Engineer: The target is an HTH cro/C1-type domain-containing protein from Bacillaceae.

Target sequence: MEFGPILRKMRKSAGLSQEDMAHELHMSISNISRLETGKYELKAIDLLNWVNVTGSQEVLAAMVLGVDVGMLQHALDLISTMAVGFIGGIINGFF

Starting nanobody, numbered sequentially: DVQLVESGGGLVQPGGSLRLSCAASESIVSLYPMAWYRQGPGEQRELVAVIFPRGTTRYADSVKGRFTISRDNAKNMVYLLMSNLRPEDTAVYYCNRKNGEPWGQGTQVTVSS

Predicted structure:
Amino acid sequence: MEFGPILRKMRKSAGLSQEDMAHELHMSISNISRLETGKYELKAIDLLNWVNVTGSQEVLAAMVLGVDVGMLQHALDLISTMAVGFIGGIINGFF
Amino acid sequence: DVQLVESGGGLVQPGGSLRLSCAASESIVSLYPMAWYRQGPGEQRELVAVIFPRGTTRYADSVKGRFTISRDNAKNMVYLLMSNLRPEDTAVYYCNRKNGEPWGQGTQVTVSS
């Protein structure tokens, strides 16, 4: 289970340097680096704080569901389209 | 759901200044990165500035040194101070959490001589 690269991707996608991330999480730059290289064990609270600071809730959802982020967004789009179709069928008169 | 209301837009001459305001209905927005976006006529919406929960800021290259994003977590407000405005800054400006939906109506900024 390699979280380091995922953490780095979240940070980079948010446009934050390691120094910025250290400031936002109230951690040392050294600790940020060690989390991203997998030299420190990632605690659940560290992951949640990382997700919140970077605004990467879709990545957390994908990890929980065991799917790729792109697959999750595609599935949500599909479900949303199906829900609209279902509601439209009800309104258009078989009830 | 968190509601976001943009205000403070208007007509301004080149070189002028405006301060945009974004009022959030819930204090939970203080936990997220908040951003200003803009969309010009016939253009795609683009990210302008981001402010992170503990005050780190990032700016699009086109606005660096002219725009300042800030937040007041006690009042659930996000601001964009725009200085030295140019005609190319003309757009509808939107406030949202980074990667958030849905979008509000925005506030129009028009820079015209």
């Amino acid at each position: 289970m390699e979280f380091g690269p995922i953490l780095r991707k979240m940070r980079k996608s948010a446009g934050l340097s390691q120094e910025d991330m250290a400031h936002e999480l109230h951690m040392s730059i050294s600790n940020i680096s060690r989390l991203e290289t997998g030299k420190y064990e990632l605690k659940a609270i560290d992951l949640l704080n990382w997700v919140n600071v970077t605004g990467s809730q879709e990545v957390l959802a994908a990890m929980v569901l065991g799917v790729d982020v792109g697959m999750l967004q595609h599935a949500l789009d599909l479900i949303s389209t199906m829900a609209v179709g279902f509601i439209g069928g009800i309104i258009n008169g078989f009830f | 759901d968190v509601q976001l209301v943009e205000s403070g837009g208007g007509l301004v001459q080149p070189g002028g200044s405006l301060r945009l305001s974004c009022a959030a209905s819930e204090s939970i927005v203080s936990l997220y990165p908040m951003a200003w976006y803009r969309q010009g006529p016939g253009e795609q919406r683009e990210l302008v500035a981001v402010i992170f929960p503990r005050g780190t800021t990032r700016y699009a290259d086109s606005v660096k040194g002219r725009f300042t994003i800030s937040r007041d977590n006690a009042k659930n407000m996000v601001y964009l101070l725009m200085s030295n405005l140019r005609p190319e800054d003309t757009a509808v400006y939107y406030c949202n959490r980074k990667n958030g939906e849905p979008w509000g109506q925005g506030t129009q900024v028009t820079v015209s001589s």

Analyst: None of these binders has been made or tested, so all structures and binding effects are predictions.

Engineer: The first round is P33A, in the binder's CDR1. What does that proline touch, and how does alanine fare?

Analyst: Pro33 rests against the target's Val53 and Gly55. The calculation neither favors nor disfavors the mutation, so we keep the starting design. The variant has no reliable pose, which leaves it unclear whether alanine preserves those contacts.

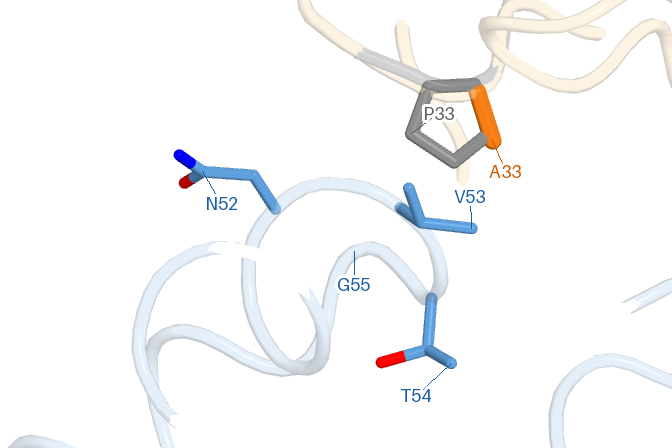
P33A near the target's Val53 and Gly55, with the old side chain gray, the new one orange and target residues blue. Dashes in these pictures mark polar contacts in a single prediction; the text goes by what most predictions agree on, which may be fewer bonds.

Engineer: What about R58Y, in CDR2?

Analyst: The binder's Arg58 forms a salt bridge with the target's Asp20 and a hydrogen bond to the backbone of its Gly15. Tyrosine is disfavored by the calculation, and the variant cannot be placed with confidence. Losing the positive charge opposite Asp20 is the likely cost.

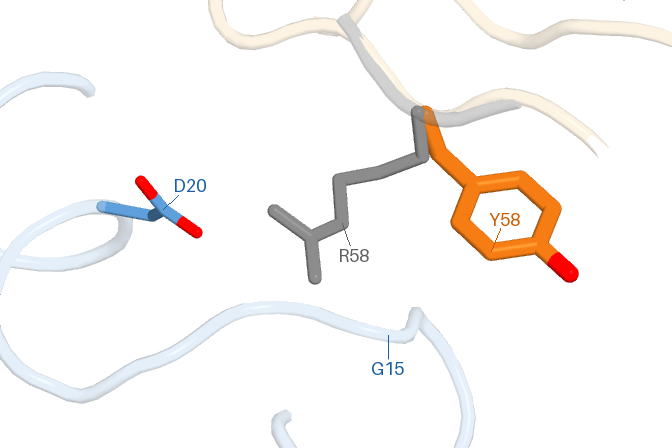
R58Y beside the target's Gly15 and Asp20.

Engineer: And R58K, replacing the same arginine that reaches Gly15 and Asp20?

Analyst: The calculation favors it, and it becomes the working design. The pose shifts, with Lys58 keeping the salt bridge to the target's Asp20 but not the bond to Gly15. That suggests the charge matters more than the extra hydrogen bond, though the contacts don't explain why lysine comes out ahead.

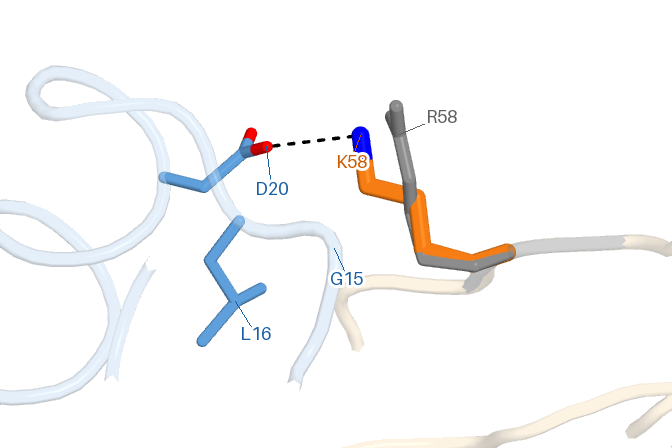
R58K with the target's Gly15, Leu16 and Asp20.

Engineer: Next is T56R, also in CDR2. What does the threonine do?

Analyst: Thr56 lies against the target's Asp20 and Glu24, and hydrogen-bonds to Glu24 through both backbone and side chain. Arginine is strongly disfavored, with no dependable pose. A positive charge might seem suited to two acidic residues, but this spot probably needs a short side chain with a well-placed hydroxyl.

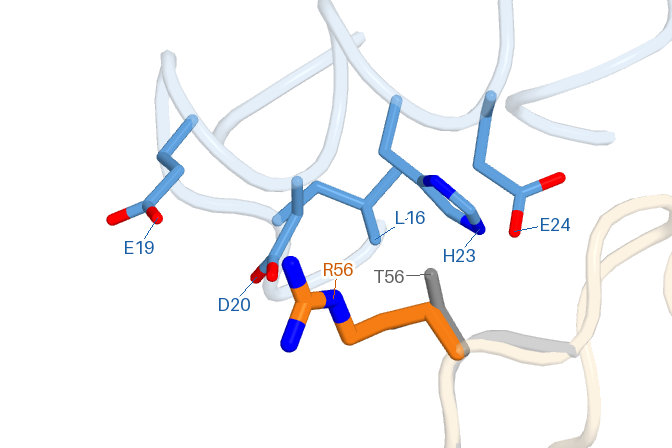
T56R near the target's Asp20, His23 and Glu24.

Engineer: How does F52Q fare in that loop?

Analyst: The ring of the binder's Phe52 sits against the target's Ala14, Leu16 and Glu24. The calculation disfavors glutamine and settles on no clear arrangement. A flexible polar amide is presumably a poor substitute for a ring covering the nonpolar alanine and leucine.

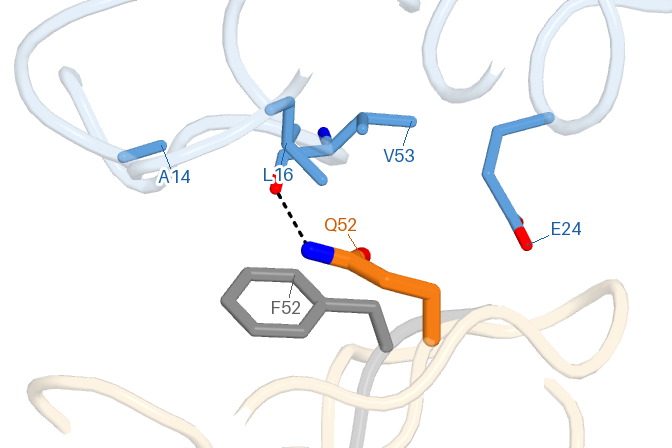
F52Q among the target's Ala14, Leu16, Glu24 and Val53.

Engineer: Take R54N, another CDR2 mutation.

Analyst: The binder's Arg54 hydrogen-bonds through its backbone to the target's His23 and Glu24. It also leans on Glu24 and His26, with a hydrogen bond to His26. This mutation is heavily disfavored, and its placement is uncertain. Asparagine can form hydrogen bonds, but it likely lacks the reach for those side-chain contacts.

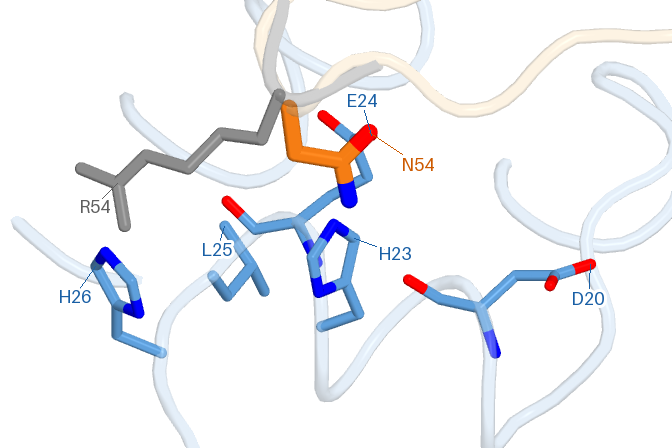
R54N beside the target's His23, Glu24 and His26.

Engineer: Moving to CDR3, what does E101D do?

Analyst: The binder's Glu101 has no consistent contact with the target. The calculation rates aspartate about the same, so the working design stays. The pose shifts, but Asp101 finds no stable partner either. Shortening an acidic side chain that is not engaged seems to matter little.

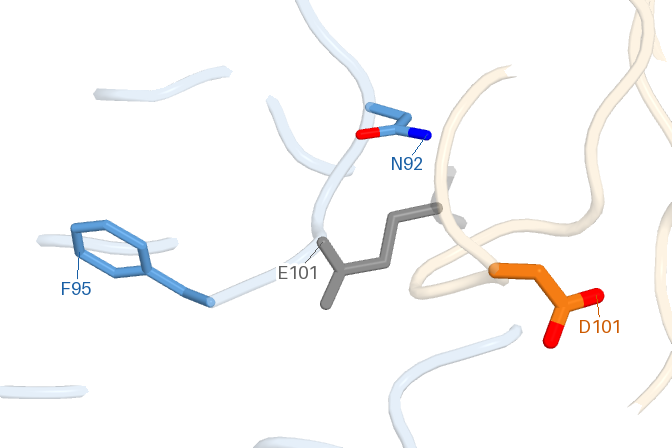
E101D with the target's Asn92 and Phe95.

Engineer: Now R54I, at the arginine that meets the target's His23, Glu24 and His26.

Analyst: Isoleucine is strongly disfavored by the calculation, and no trustworthy pose emerges. Its side chain cannot hydrogen-bond to His26 and brings no positive charge near Glu24. Nonpolar bulk apparently cannot stand in for a long, polar side chain here.

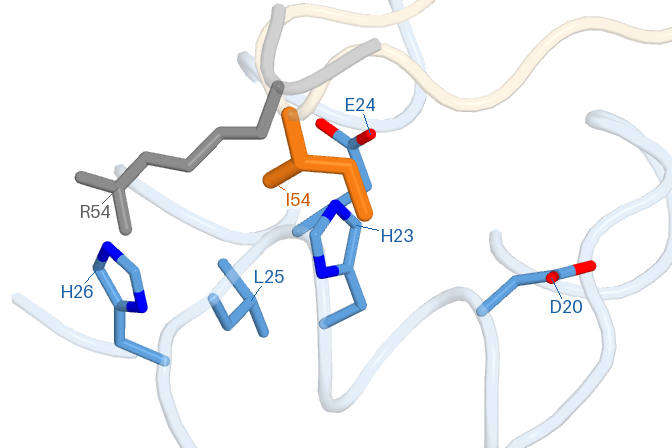
R54I near the target's His23, Glu24 and His26.

Engineer: F52K swaps the ring on the target's Ala14, Leu16 and Glu24 for lysine. What happens?

Analyst: The calculation disfavors it by a wide margin and leaves the binder's position unresolved. Although Glu24 is nearby, lysine would probably bring a charge onto the nonpolar patch while giving up the ring's broad contact surface.

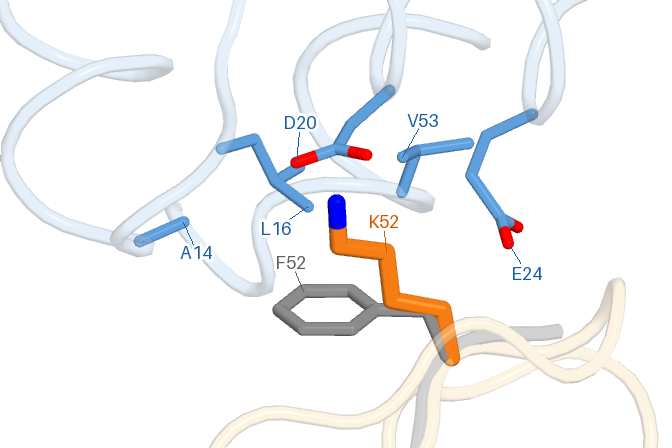
F52K with the target's Ala14, Leu16, Asp20 and Glu24.

Engineer: What about its CDR2 neighbor, with P53Y?

Analyst: The binder's Pro53 only grazes the target's Glu24 and Val53. Tyrosine is disfavored, and there is no firm pose to inspect. Such light contacts say little about why. Proline may hold the loop in shape between Phe52 and Arg54, or tyrosine may simply be too large.

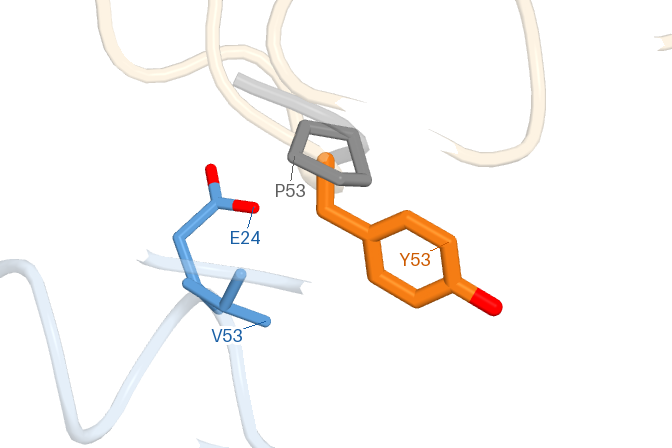
P53Y beside the target's Glu24 and Val53.

Engineer: And R54S, putting serine where arginine engages the target's His23, Glu24 and His26?

Analyst: That is sharply disfavored, again without a reliable placement. Asparagine, isoleucine and serine all retain a backbone able to make hydrogen bonds, yet all lose heavily. I infer that arginine's side chain, through its length, charge or bond to His26, helps anchor the loop.

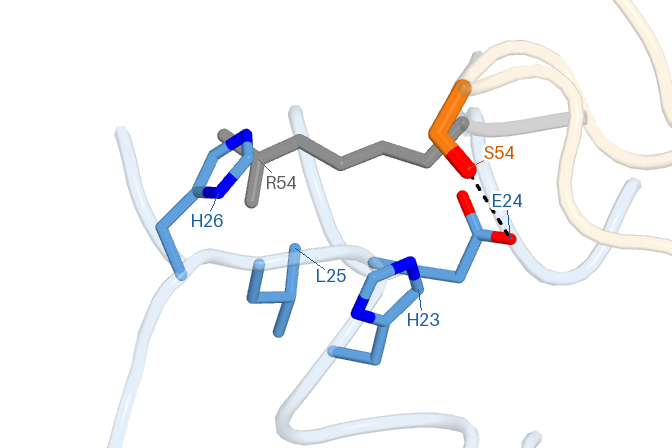
R54S near the target's His23, Glu24 and His26.

Engineer: This round combines K98S/N99V in CDR3. What do the original residues touch?

Analyst: Lys98 brushes the target's Ser13, Ala14, Thr54 and Gly55, while Asn99 hydrogen-bonds to the backbone of that glycine. The calculation disfavors the pair. In a shifted pose, Ser98 makes only faint contact with the target's Ile90, and Val99 with its Glu58 and Ile90. The binder's Arg54 gains a hydrogen bond to the backbone of the target's Glu24. Losing the Asn99 bond could explain the decline, but the two mutations' effects can't be separated.

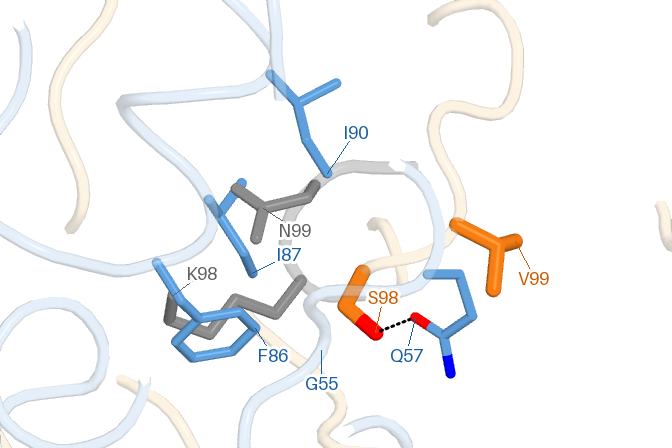
K98S/N99V with the target's Gly55, Gln57 and Ile90.

Engineer: How about F52R, replacing the phenylalanine that covers the target's Ala14, Leu16 and Glu24?

Analyst: Arginine is strongly disfavored, and the calculation cannot place the variant securely. Together with glutamine and lysine, it suggests that this site wants a nonpolar surface, with both charged replacements suiting it especially poorly.

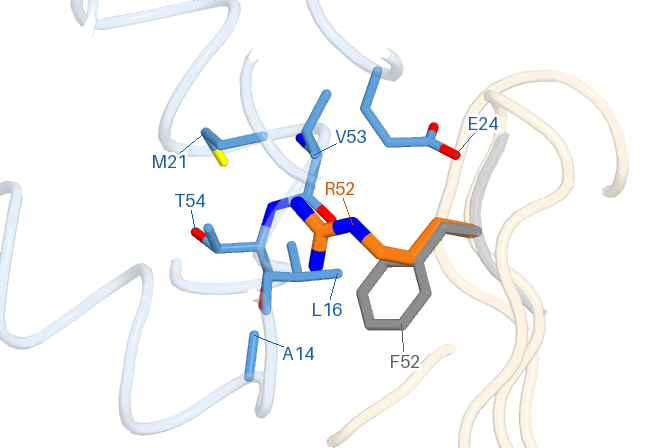
F52R among the target's Ala14, Leu16, Glu24 and Val53.

Engineer: Next comes G100A, in CDR3.

Analyst: The binder's Gly100 makes no lasting contact with the target. The mutation is favored by the calculation and joins R58K in the working design. Ala100 has no regular target partner either, so contacts don't account for the gain. Alanine allows fewer backbone conformations than glycine and might steady the loop.

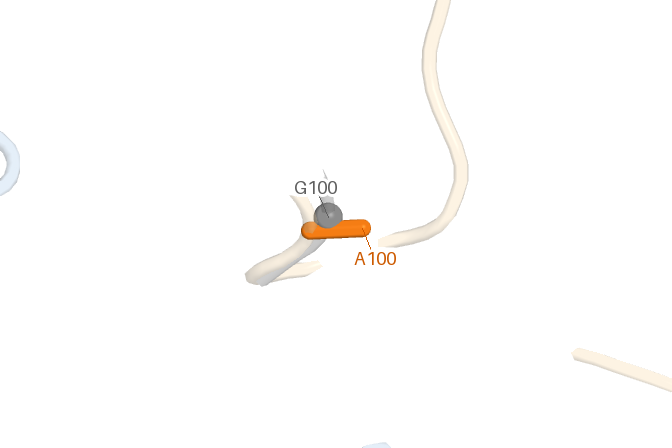
G100A, with no target residue close enough to be drawn.

Engineer: What does K58E do to that design?

Analyst: The binder's Lys58 now rests on the target's Leu16 as well as forming the salt bridge with Asp20. The calculation strongly disfavors glutamate and yields no credible pose. Reversing the charge would remove the salt bridge and set two negative groups close together, which probably repel.

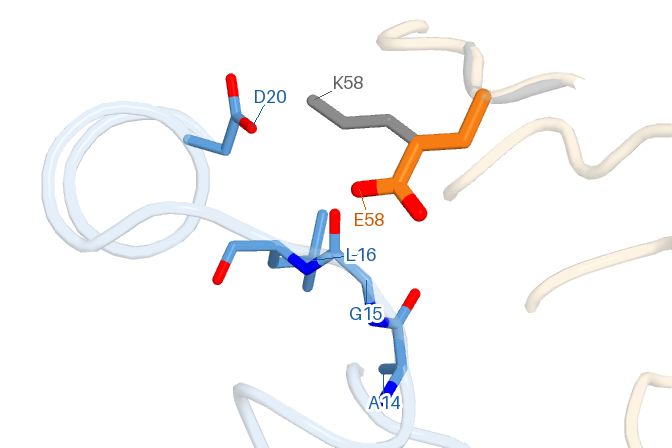
K58E beside the target's Gly15, Leu16 and Asp20.

Engineer: Then G55R/K98L, one mutation in CDR2 and one in CDR3.

Analyst: The binder's Gly55 hydrogen-bonds through its backbone to the target's Glu24, and Lys98 lightly touches the target's Ser13, Ala14, Thr54 and Gly55. The pair is strongly favored, and both mutations enter the working design. Arg55 keeps the backbone bond, while Leu98 skims the same residues except Ser13. The contacts change too little to explain so large a gain. Arginine may complement the acidic surroundings, and leucine may suit Ala14, but neither appears alone, so neither can take the credit.

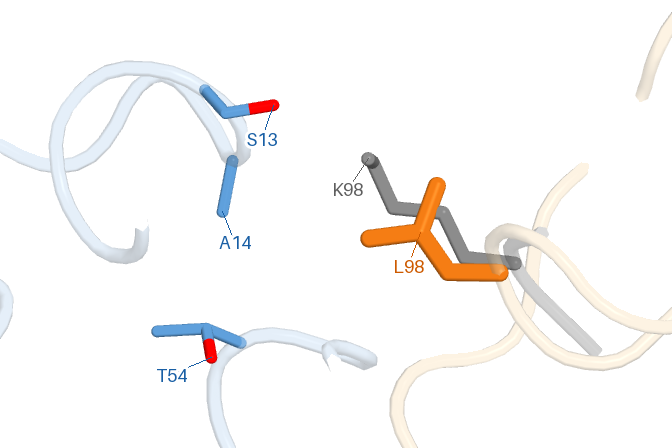
K98L, one of the paired mutations, near the target's Ser13, Ala14 and Thr54.

Engineer: On this new background, how does K58E fare, with Lys58 still meeting the target's Leu16 and Asp20?

Analyst: Once more it is heavily disfavored, and the pose is uncertain. The two added mutations do not offset it, which supports the inference that Asp20 needs a positive partner.

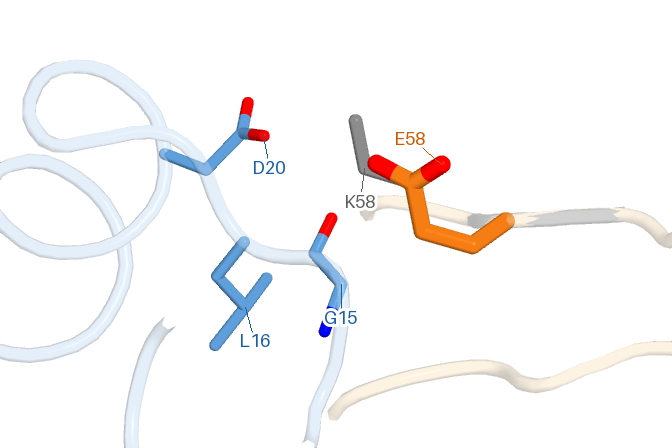
K58E in the updated design, with the target's Gly15, Leu16 and Asp20.

Engineer: What about P33F/K58H, spanning CDR1 and CDR2?

Analyst: Pro33 contacts the target's Val53, and Lys58 its Leu16 and Asp20. The calculation disfavors this combination by a large margin. The binder adopts a different pose, with Phe33 against the target's Gln57, Gly88, Ile91 and Asn92, and its backbone hydrogen-bonded to Asn92. His58 hydrogen-bonds to the target's Leu76 backbone and to Thr81, and rests on Thr81 and Val84. These contacts apparently don't make up for the ones lost. Mostly neutral histidine could forfeit the salt bridge, and phenylalanine could crowd Val53, but their effects are entangled.

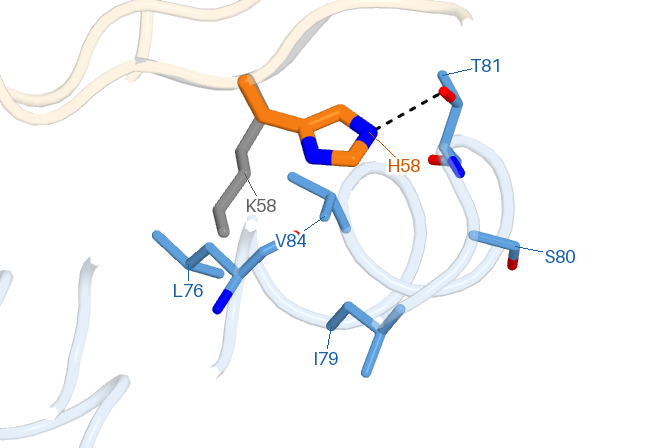
K58H, one of the paired mutations, near the target's Leu76, Thr81 and Val84.

Engineer: Which design is best overall?

Analyst: The one carrying G55R/R58K/K98L/G100A. The calculation strongly favors it over the start, although its predicted interface is only moderately confident.

Final sequence: DVQLVESGGGLVQPGGSLRLSCAASESIVSLYPMAWYRQGPGEQRELVAVIFPRRTTKYADSVKGRFTISRDNAKNMVYLLMSNLRPEDTAVYYCNRLNAEPWGQGTQVTVSS

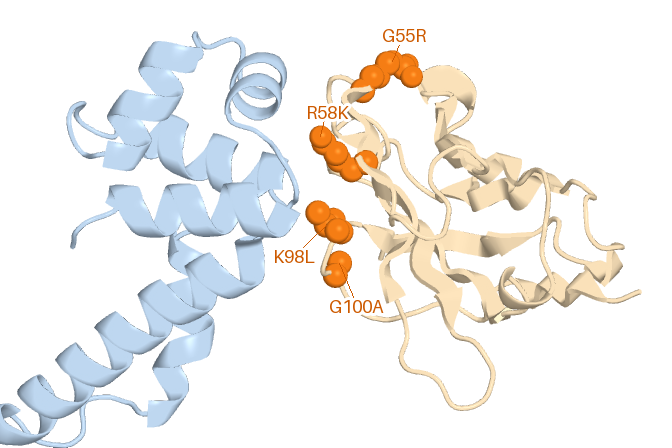
The final complex, with the target pale blue, the binder pale orange and side chains that differ from the start shown as orange spheres.

Engineer: So what does this target want from a binder?

Analyst: The predictions favor an interface carried by CDR2. They point to a nonpolar ring at binder position 52, covering the target's Ala14, Leu16 and Val53, followed by proline at 53. Position 54 favors arginine, reaching the target's Glu24 and His26, and position 56 a small threonine bonded to Glu24. That glutamate also takes backbone hydrogen bonds from binder residues 54 to 56. Position 58 needs a positive charge facing the target's Asp20, with lysine preferred over arginine.

Around this core, the binder's Leu31 and Tyr32 meet the target's Asn52, Pro33 meets its Val53, and Asn99 bonds to its Gly55 backbone. The predictions also favor alanine at binder position 100, and Arg55 with Leu98 as a pair. They argue against polar or charged side chains at 52, shorter uncharged ones at 54, large replacements at 53 or 56, and losing or, especially, reversing the charge at 58.